# Mutational analysis of a minibinder against a CSD domain-containing protein

The target was a CSD domain-containing protein.

Target sequence: MLQNTIFVKKLLGIELGVPKREKEEIDTIMTGFISFFDTSKGFGFIMDEGGEKIFVHQSNITGEPLERSKVQFEKEKEPKGWVAFRVKII

Starting binder: SAEEEEARSMGPRFARAIMALPGLSDDEFAAEARDIVRMVFNFMGLSDREARLLLKFILEYYEENR

Structure prediction before any mutation:
């Protein structure tokens, strides 16, 4: 059980560590559109509603990834950048 | 070379995608182009040469078509 004292909260705030509270929801489903897709290399970018550029590999896309297609997706920040998962053409 | 031909093919496609965004200055275009190339390099594993060629062709297309 995590300590709730000021000192412990400061340390745990850095690692805060309640690691996945924000991540266990599916309410992070986003919408956007495919701004670029290269069928020969199997990757593209999604522009989300907030203007973020999000990398997507075709293996994470259900349906035909045509440019300008509207999509629903989940995103995750990696050290390399934003990546999309569970991308569906709508 | 095959690397050069691929970069020559992809560069204009990226440039057009960026130019579809409204209101970018020349500096903002270049920053976006570098960011795209960095992401492709990181996620797709481009060689250094492929990345430089891709950026070169993105910027060349922009200069010729802006």
């Amino acid at each position: 059980m995590l300590q709730n004292t000021i000192f412990v909260k400061k340390l745990l705030g850095i690692e805060l560590g309640v690691p996945k509270r924000e991540k266990e929801e599916i309410d992070t489903i986003m919408t956007g559109f495919i701004s670029f897709f290269d069928t020969s290399k199997g990757f593209g970018f999604i522009m989300d509603e907030g203007g973020e550029k999000i990398f997507v590999h075709q293996s994470n896309i259900t349906g035909e990834p045509l440019e300008r297609s509207k999509v629903q997706f989940e995103k995750e920040k990696e050290p390399k950048g934003w990546v999309a998962f569970r991308v569906k053409i709508i | 070379s095959a690397e050069e031909e691929e970069a020559r093919s992809m560069g204009p496609r990226f440039a057009r995608a960026i130019m579809a965004l409204p209101g970018l200055s020349d500096d903002e275009f270049a920053a976006e182009a570098r960011d795209i190339v960095r992401m492709v390099f990181n996620f797709m594993g481009l060689s250094d040469r492929e990345a430089r060629l891709l950026l070169k062709f993105i910027l060349e297309y922009y200069e010729e078509n802006r």

All structures and binding outcomes reported here were computed, not measured.

## Round 1

In simulations, the binder with F to N at position 14, I to V at 36 and N to D at 42 was predicted to bind far less favorably than the starting design. No reliable pose emerged. Binder F14 had packed against target F36, F43 and F45, and binder I36 against target F45 and K53, so reduced cover of this aromatic surface may have contributed.

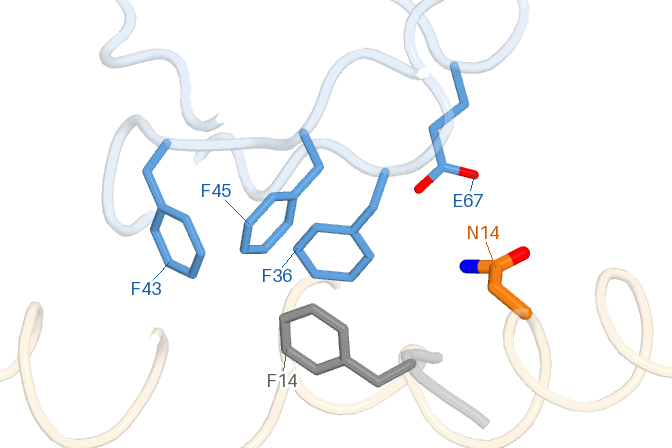
F to N at position 14 (old side chain gray, new orange), overlaid on the earlier pose, with target F36, F43 and F45 in blue. The close-ups each come from a single predicted structure, whose polar contacts are dashed; the description keeps to bonds found in a majority of the models.

## Round 2

Together, L to F at position 21, E to L at 32 and F to Y at 43 were predicted to reduce affinity sharply. The variant could not be placed confidently. Leucine could not preserve binder E32's salt bridge with target K53, and tyrosine added a hydroxyl where binder F43 had met target F55, K80, G81 and V83.

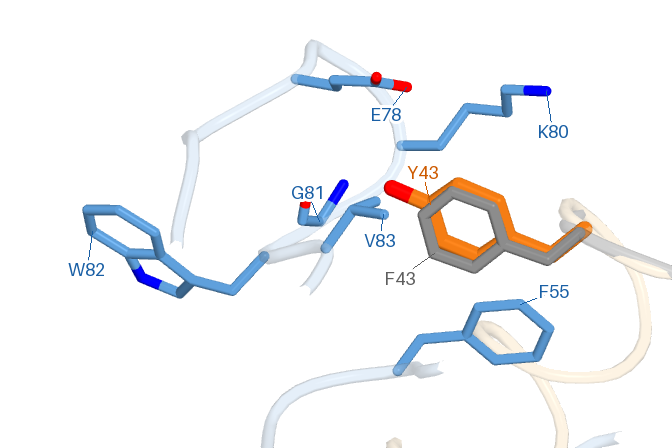
F to Y at position 43, overlaid on the earlier pose near target F55 and V83.

## Round 3

Carrying M to K at position 10, F to K at 14 and F to Q at 43, the binder was predicted to bind far worse than the working design. Its pose was uncertain. Two lysines replaced nonpolar residues that had covered target F36 and F43, where burying charge would probably be costly.

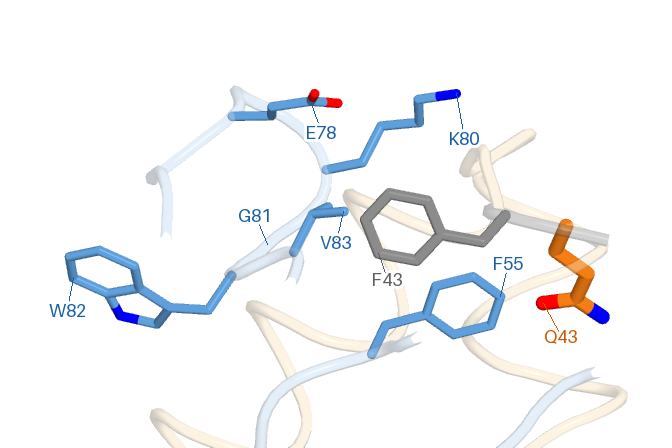
F to Q at position 43, overlaid on the earlier pose near target F55 and K80.

## Round 4

Judged against the working design, F to L at position 43 greatly diminished predicted binding. No dependable pose was found. Hydrophobicity alone apparently could not replace the ring's fit against target F55, K80, G81 and V83.

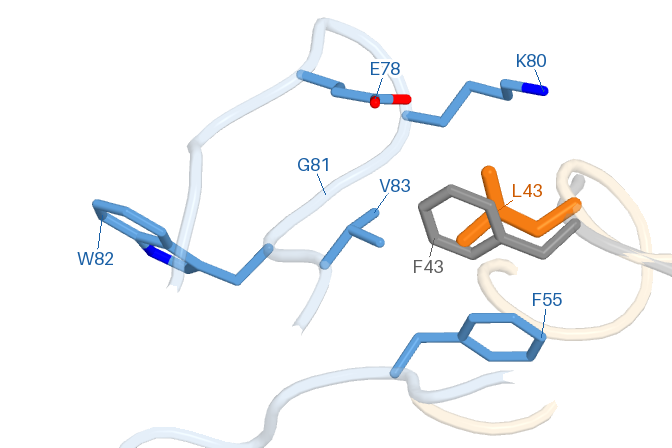
F to L at position 43, overlaid on the earlier pose near target F55 and V83.

## Round 5

With G in place of F at position 43, estimated affinity was far lower than the working design's. The pose was again unresolved. Glycine removed the side chain facing target F55 and may also have loosened the binder's second helix.

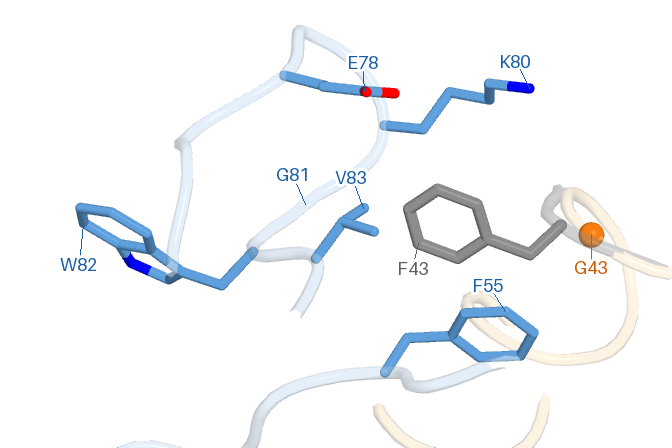
F to G at position 43, overlaid on the earlier pose near target F55 and V83.

## Round 6

In simulations, the variant with I to Y at position 36 was predicted to bind far more favorably, and it became the working design. This second-helix tyrosine kept the packing against target F45 and K53 and added a hydrogen bond to target S35. Its larger ring plausibly suited the aromatic surface. Meanwhile, binder R13 switched its salt bridge from target D38 to E67, and binder F14 lost contact with target F43.

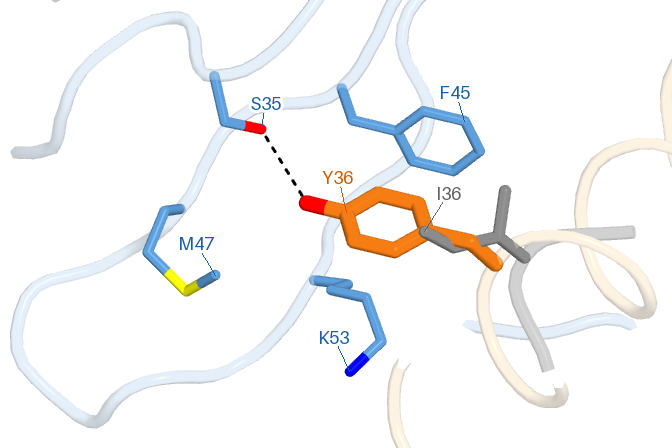
I to Y at position 36, with target S35, F45 and K53.

## Round 7

R to E at position 13 was predicted to reduce affinity. This first-helix position still touched target F36 but lost its hydrogen bond to the target F37 backbone and its salt bridge with target E67. A negative charge was probably unwelcome near target D38 and E67.

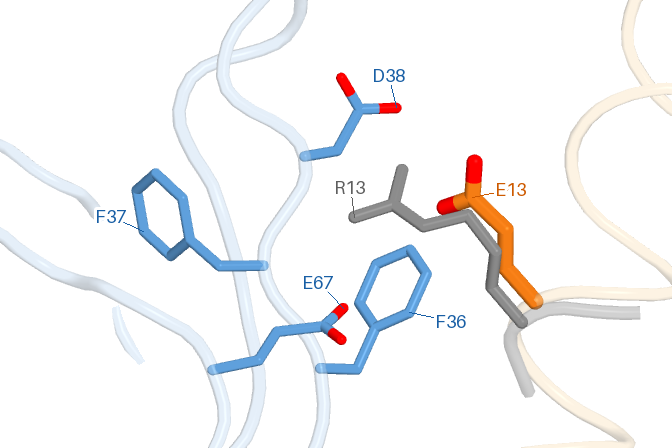
R to E at position 13, with target F36, F37, D38 and E67.

## Round 8

Carrying E to D at position 6 and F to E at 43, the binder was expected to bind far worse. Binder D6 retained the salt bridge with target K41. Binder E43 packed only against target F55 and lay near target E78, suggesting charge repulsion. Binder Y36 also lost its hydrogen bond, and new contacts by binder M10 and R13 did not compensate.

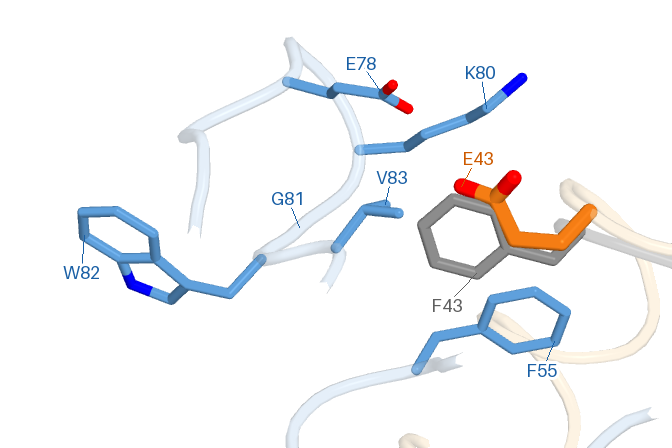
F to E at position 43, with target F55 and E78.

## Round 9

Judged against the working design, F to L at position 14, N to D at 42 and F to N at 43 improved predicted binding, and all three were carried forward. Binder L14 kept target F36 but lost F45, binder D42 stayed against target K80, and binder N43 retained only target F55 and K80.

Binder M10 gained packing against target K41 and F43, binder R13 returned from target E67 to D38, and binder Y36 lost its hydrogen bond. The repacking, or an acid beside target K80, may have offset the lost rings, but no mutation was tested alone.

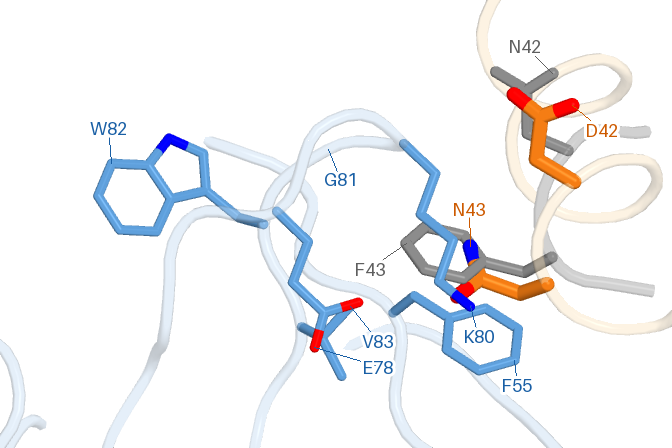
F to N at position 43 and N to D at 42, with target F55 and K80.

## Round 10

With R to K at position 13 and N to S at 43, estimated affinity was far lower. No reliable pose emerged. Lysine kept the charge but perhaps not arginine's geometry at target F37 and D38, while serine may have been too short to reach target K80.

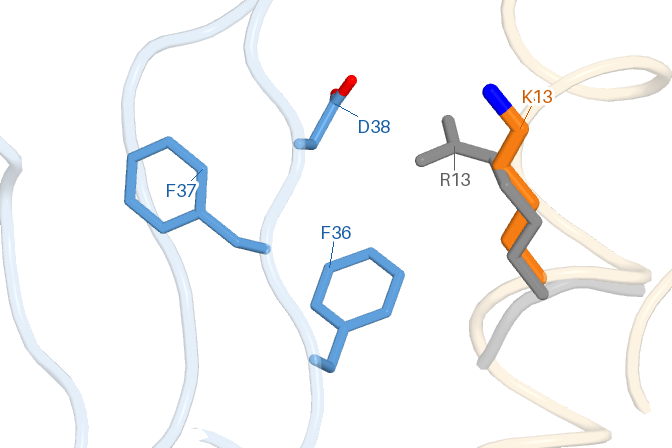
R to K at position 13, overlaid on the earlier pose near target F36, F37 and D38.

## Round 11

In simulations, the variant with M to Q at position 10 and L to M at 21 was predicted to bind far less favorably. Its placement was uncertain. Binder M10 had lain against target F36, K41 and F43, a patch probably ill suited to a polar amide, although the change to binder loop residue L21, beside target M47, could also have mattered.

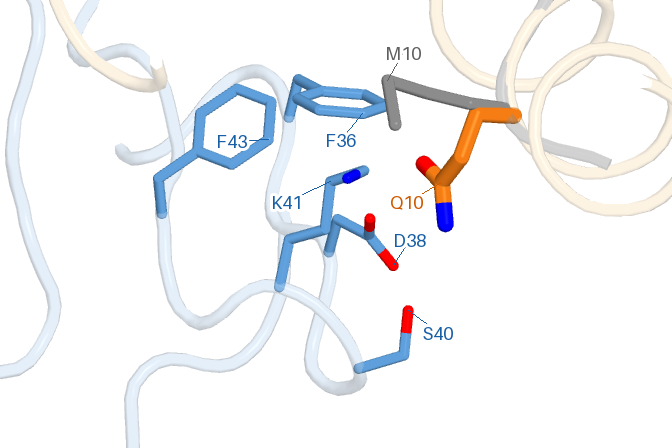
M to Q at position 10, overlaid on the earlier pose near target F36, K41 and F43.

## Round 12

N to A at position 43 was predicted to reduce affinity greatly. Alanine touched target F55 but not K80, and neighboring binder M44 lost target F55 and H57. Asparagine thus appeared to help seat this end of the second helix.

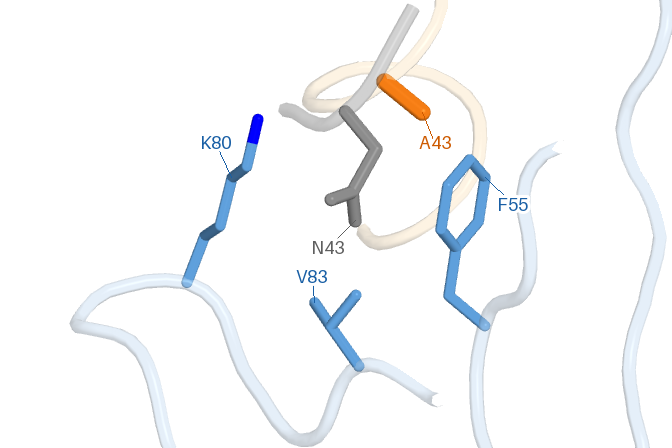
N to A at position 43, with target F55 and K80.

## Round 13

Carrying R to S at position 13, M to K at 39 and E to T at 50, the binder was predicted to bind far worse. Binder S13 lacked the polar bonds to target F37 and D38. Binder K39 still lay against target F45 and K53, perhaps unfavorably pairing two positive charges, and binder D35 stopped packing against that target lysine. Position 50, in the third helix, lost only a marginal contact with target K41.

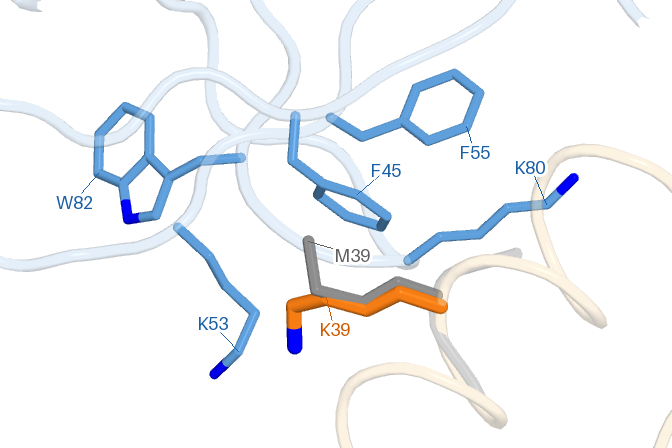
M to K at position 39, with target F45 and K53.

## Round 14

Judged against the working design, L to I at position 21, D to Q at 35 and M to F at 44 diminished predicted binding. Binder I21 still met target M47. Binder Q35 traded a salt bridge with target K53 for a hydrogen bond, and binder F44 kept target F43 but exchanged F55 and H57 for K41. Either trade could explain the decline.

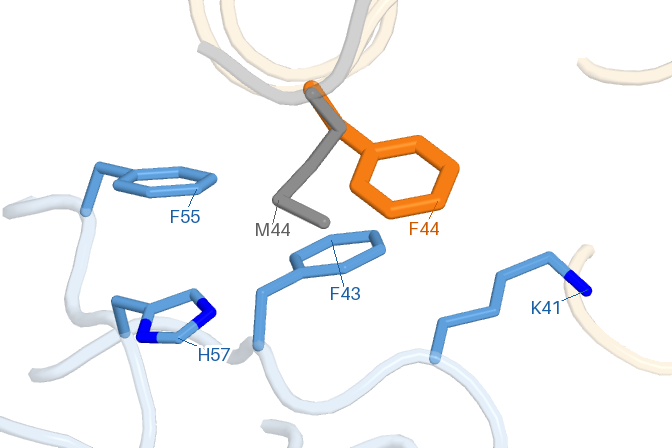
M to F at position 44, with target K41, F43, F55 and H57.

## Round 15

With R to L at position 13, A to S at 17 and N to Q at 43, estimated affinity was far lower. Without a dependable pose, the cause remained unclear. Leucine could not form arginine's polar bonds, and glutamine's extra length may have misplaced the amide beside target F55 and K80.

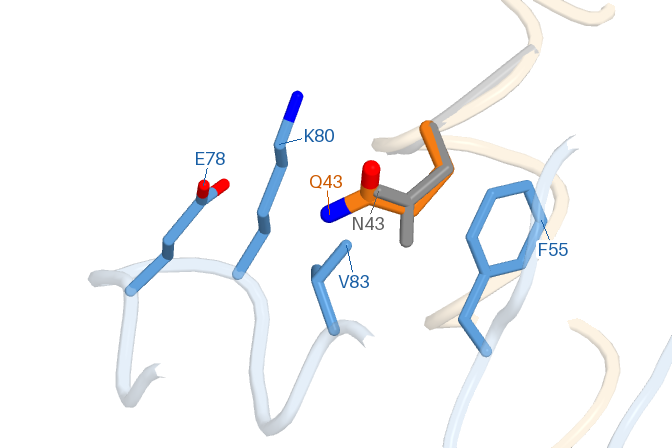
N to Q at position 43, overlaid on the earlier pose near target F55 and K80.

## Round 16

In simulations, the variant with L to W at position 46 was predicted to bind less favorably than the working design. Leucine in this binder loop had only grazed target K41. Tryptophan packed against that lysine while binder M10 lost it, suggesting that the bulky ring displaced a more useful contact.

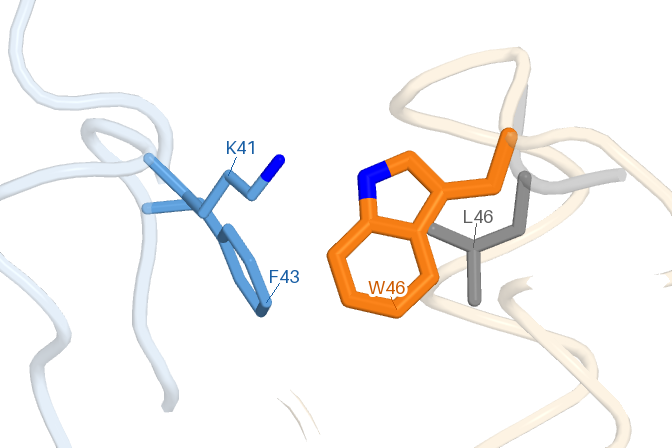
L to W at position 46, with target K41 and F43.

## Round 17

Together, R to H at position 13 and E to D at 32 were predicted to reduce affinity sharply. The complex could not be modelled confidently. The shorter side chains may have failed to reach the former salt-bridge partners, target D38 and K53 respectively.

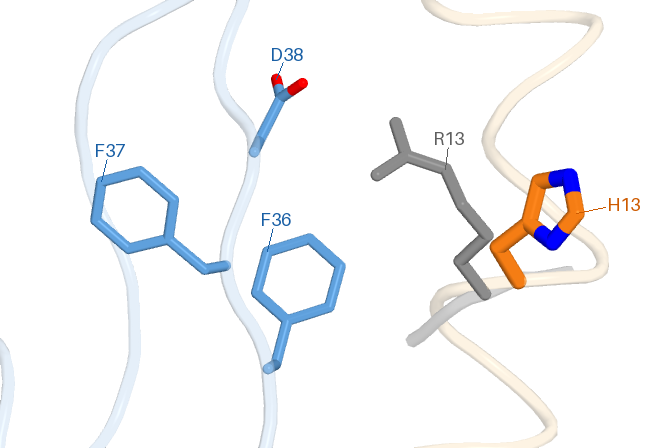
R to H at position 13, overlaid on the earlier pose near target F36, F37 and D38.

## Round 18

Carrying D to K at position 35, the binder was expected to bind worse. This second-helix position lost its packing and salt bridge with target K53 and instead placed a positive charge nearby, probably turning attraction into repulsion.

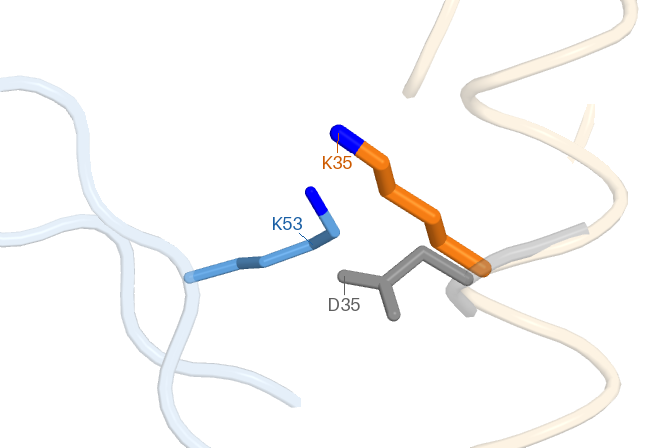
D to K at position 35, with target K53.

## Round 19

Judged against the working design, R to G at position 13 and L to R at 21 improved predicted binding, and both were kept. Binder G13 gave up arginine's polar bonds and only brushed target S35 and F36, while binder R21 left target M47 and scarcely reached G51. Binder A17 gained packing against target S35, and binder M44 lost target H57. The first helix may have settled closer, but the contacts did not clearly explain the gain.

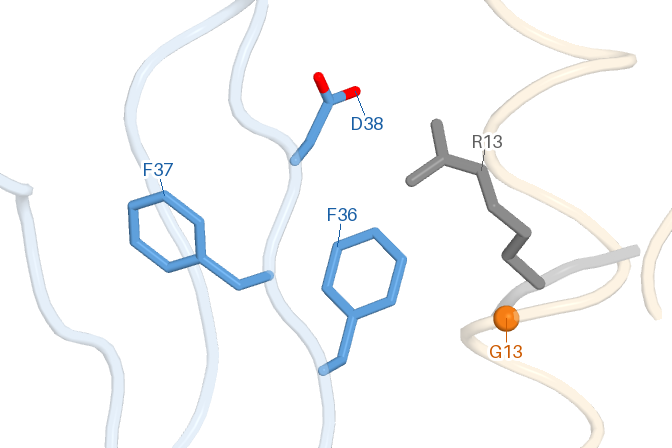
R to G at position 13, with target F36, F37 and D38.

## Final design and target preferences

The best design combined the mutations of rounds 6, 9 and 19. It had a confidently modelled interface and was predicted to bind far better than the starting design.

Final sequence: SAEEEEARSMGPGLARAIMARPGLSDDEFAAEARDYVRMVFDNMGLSDREARLLLKFILEYYEENR

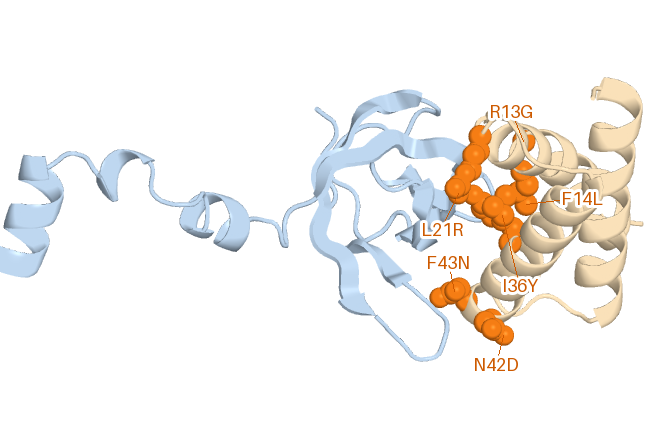
The final complex, with the target pale blue, the binder pale orange and mutated side chains as orange spheres.

The predictions favored largely nonpolar cover of target F36, F43, F45 and F55, supplied by binder M10 and L14 on the first helix and Y36, M39, V40 and M44 on the second. Tyrosine at position 36 gave the only gain traceable to a single mutation, although its hydrogen bond did not persist. Around this core, the favored designs set acids beside the target's lysines: binder E6 at K41, binder E32 and D35 at K53, and binder D42 at K80.

Binder position 43 was particularly sensitive. The predictions favored phenylalanine over leucine or glycine and, alongside binder L14 and D42, asparagine over alanine. Binder R13 was dispensable when glycine arrived together with binder R21. The predictions disfavored an acid at binder position 13, a lysine at 35 and a tryptophan at 46. Polar residues at binder positions 10 and 14 also fared poorly, though they were tested only in combinations.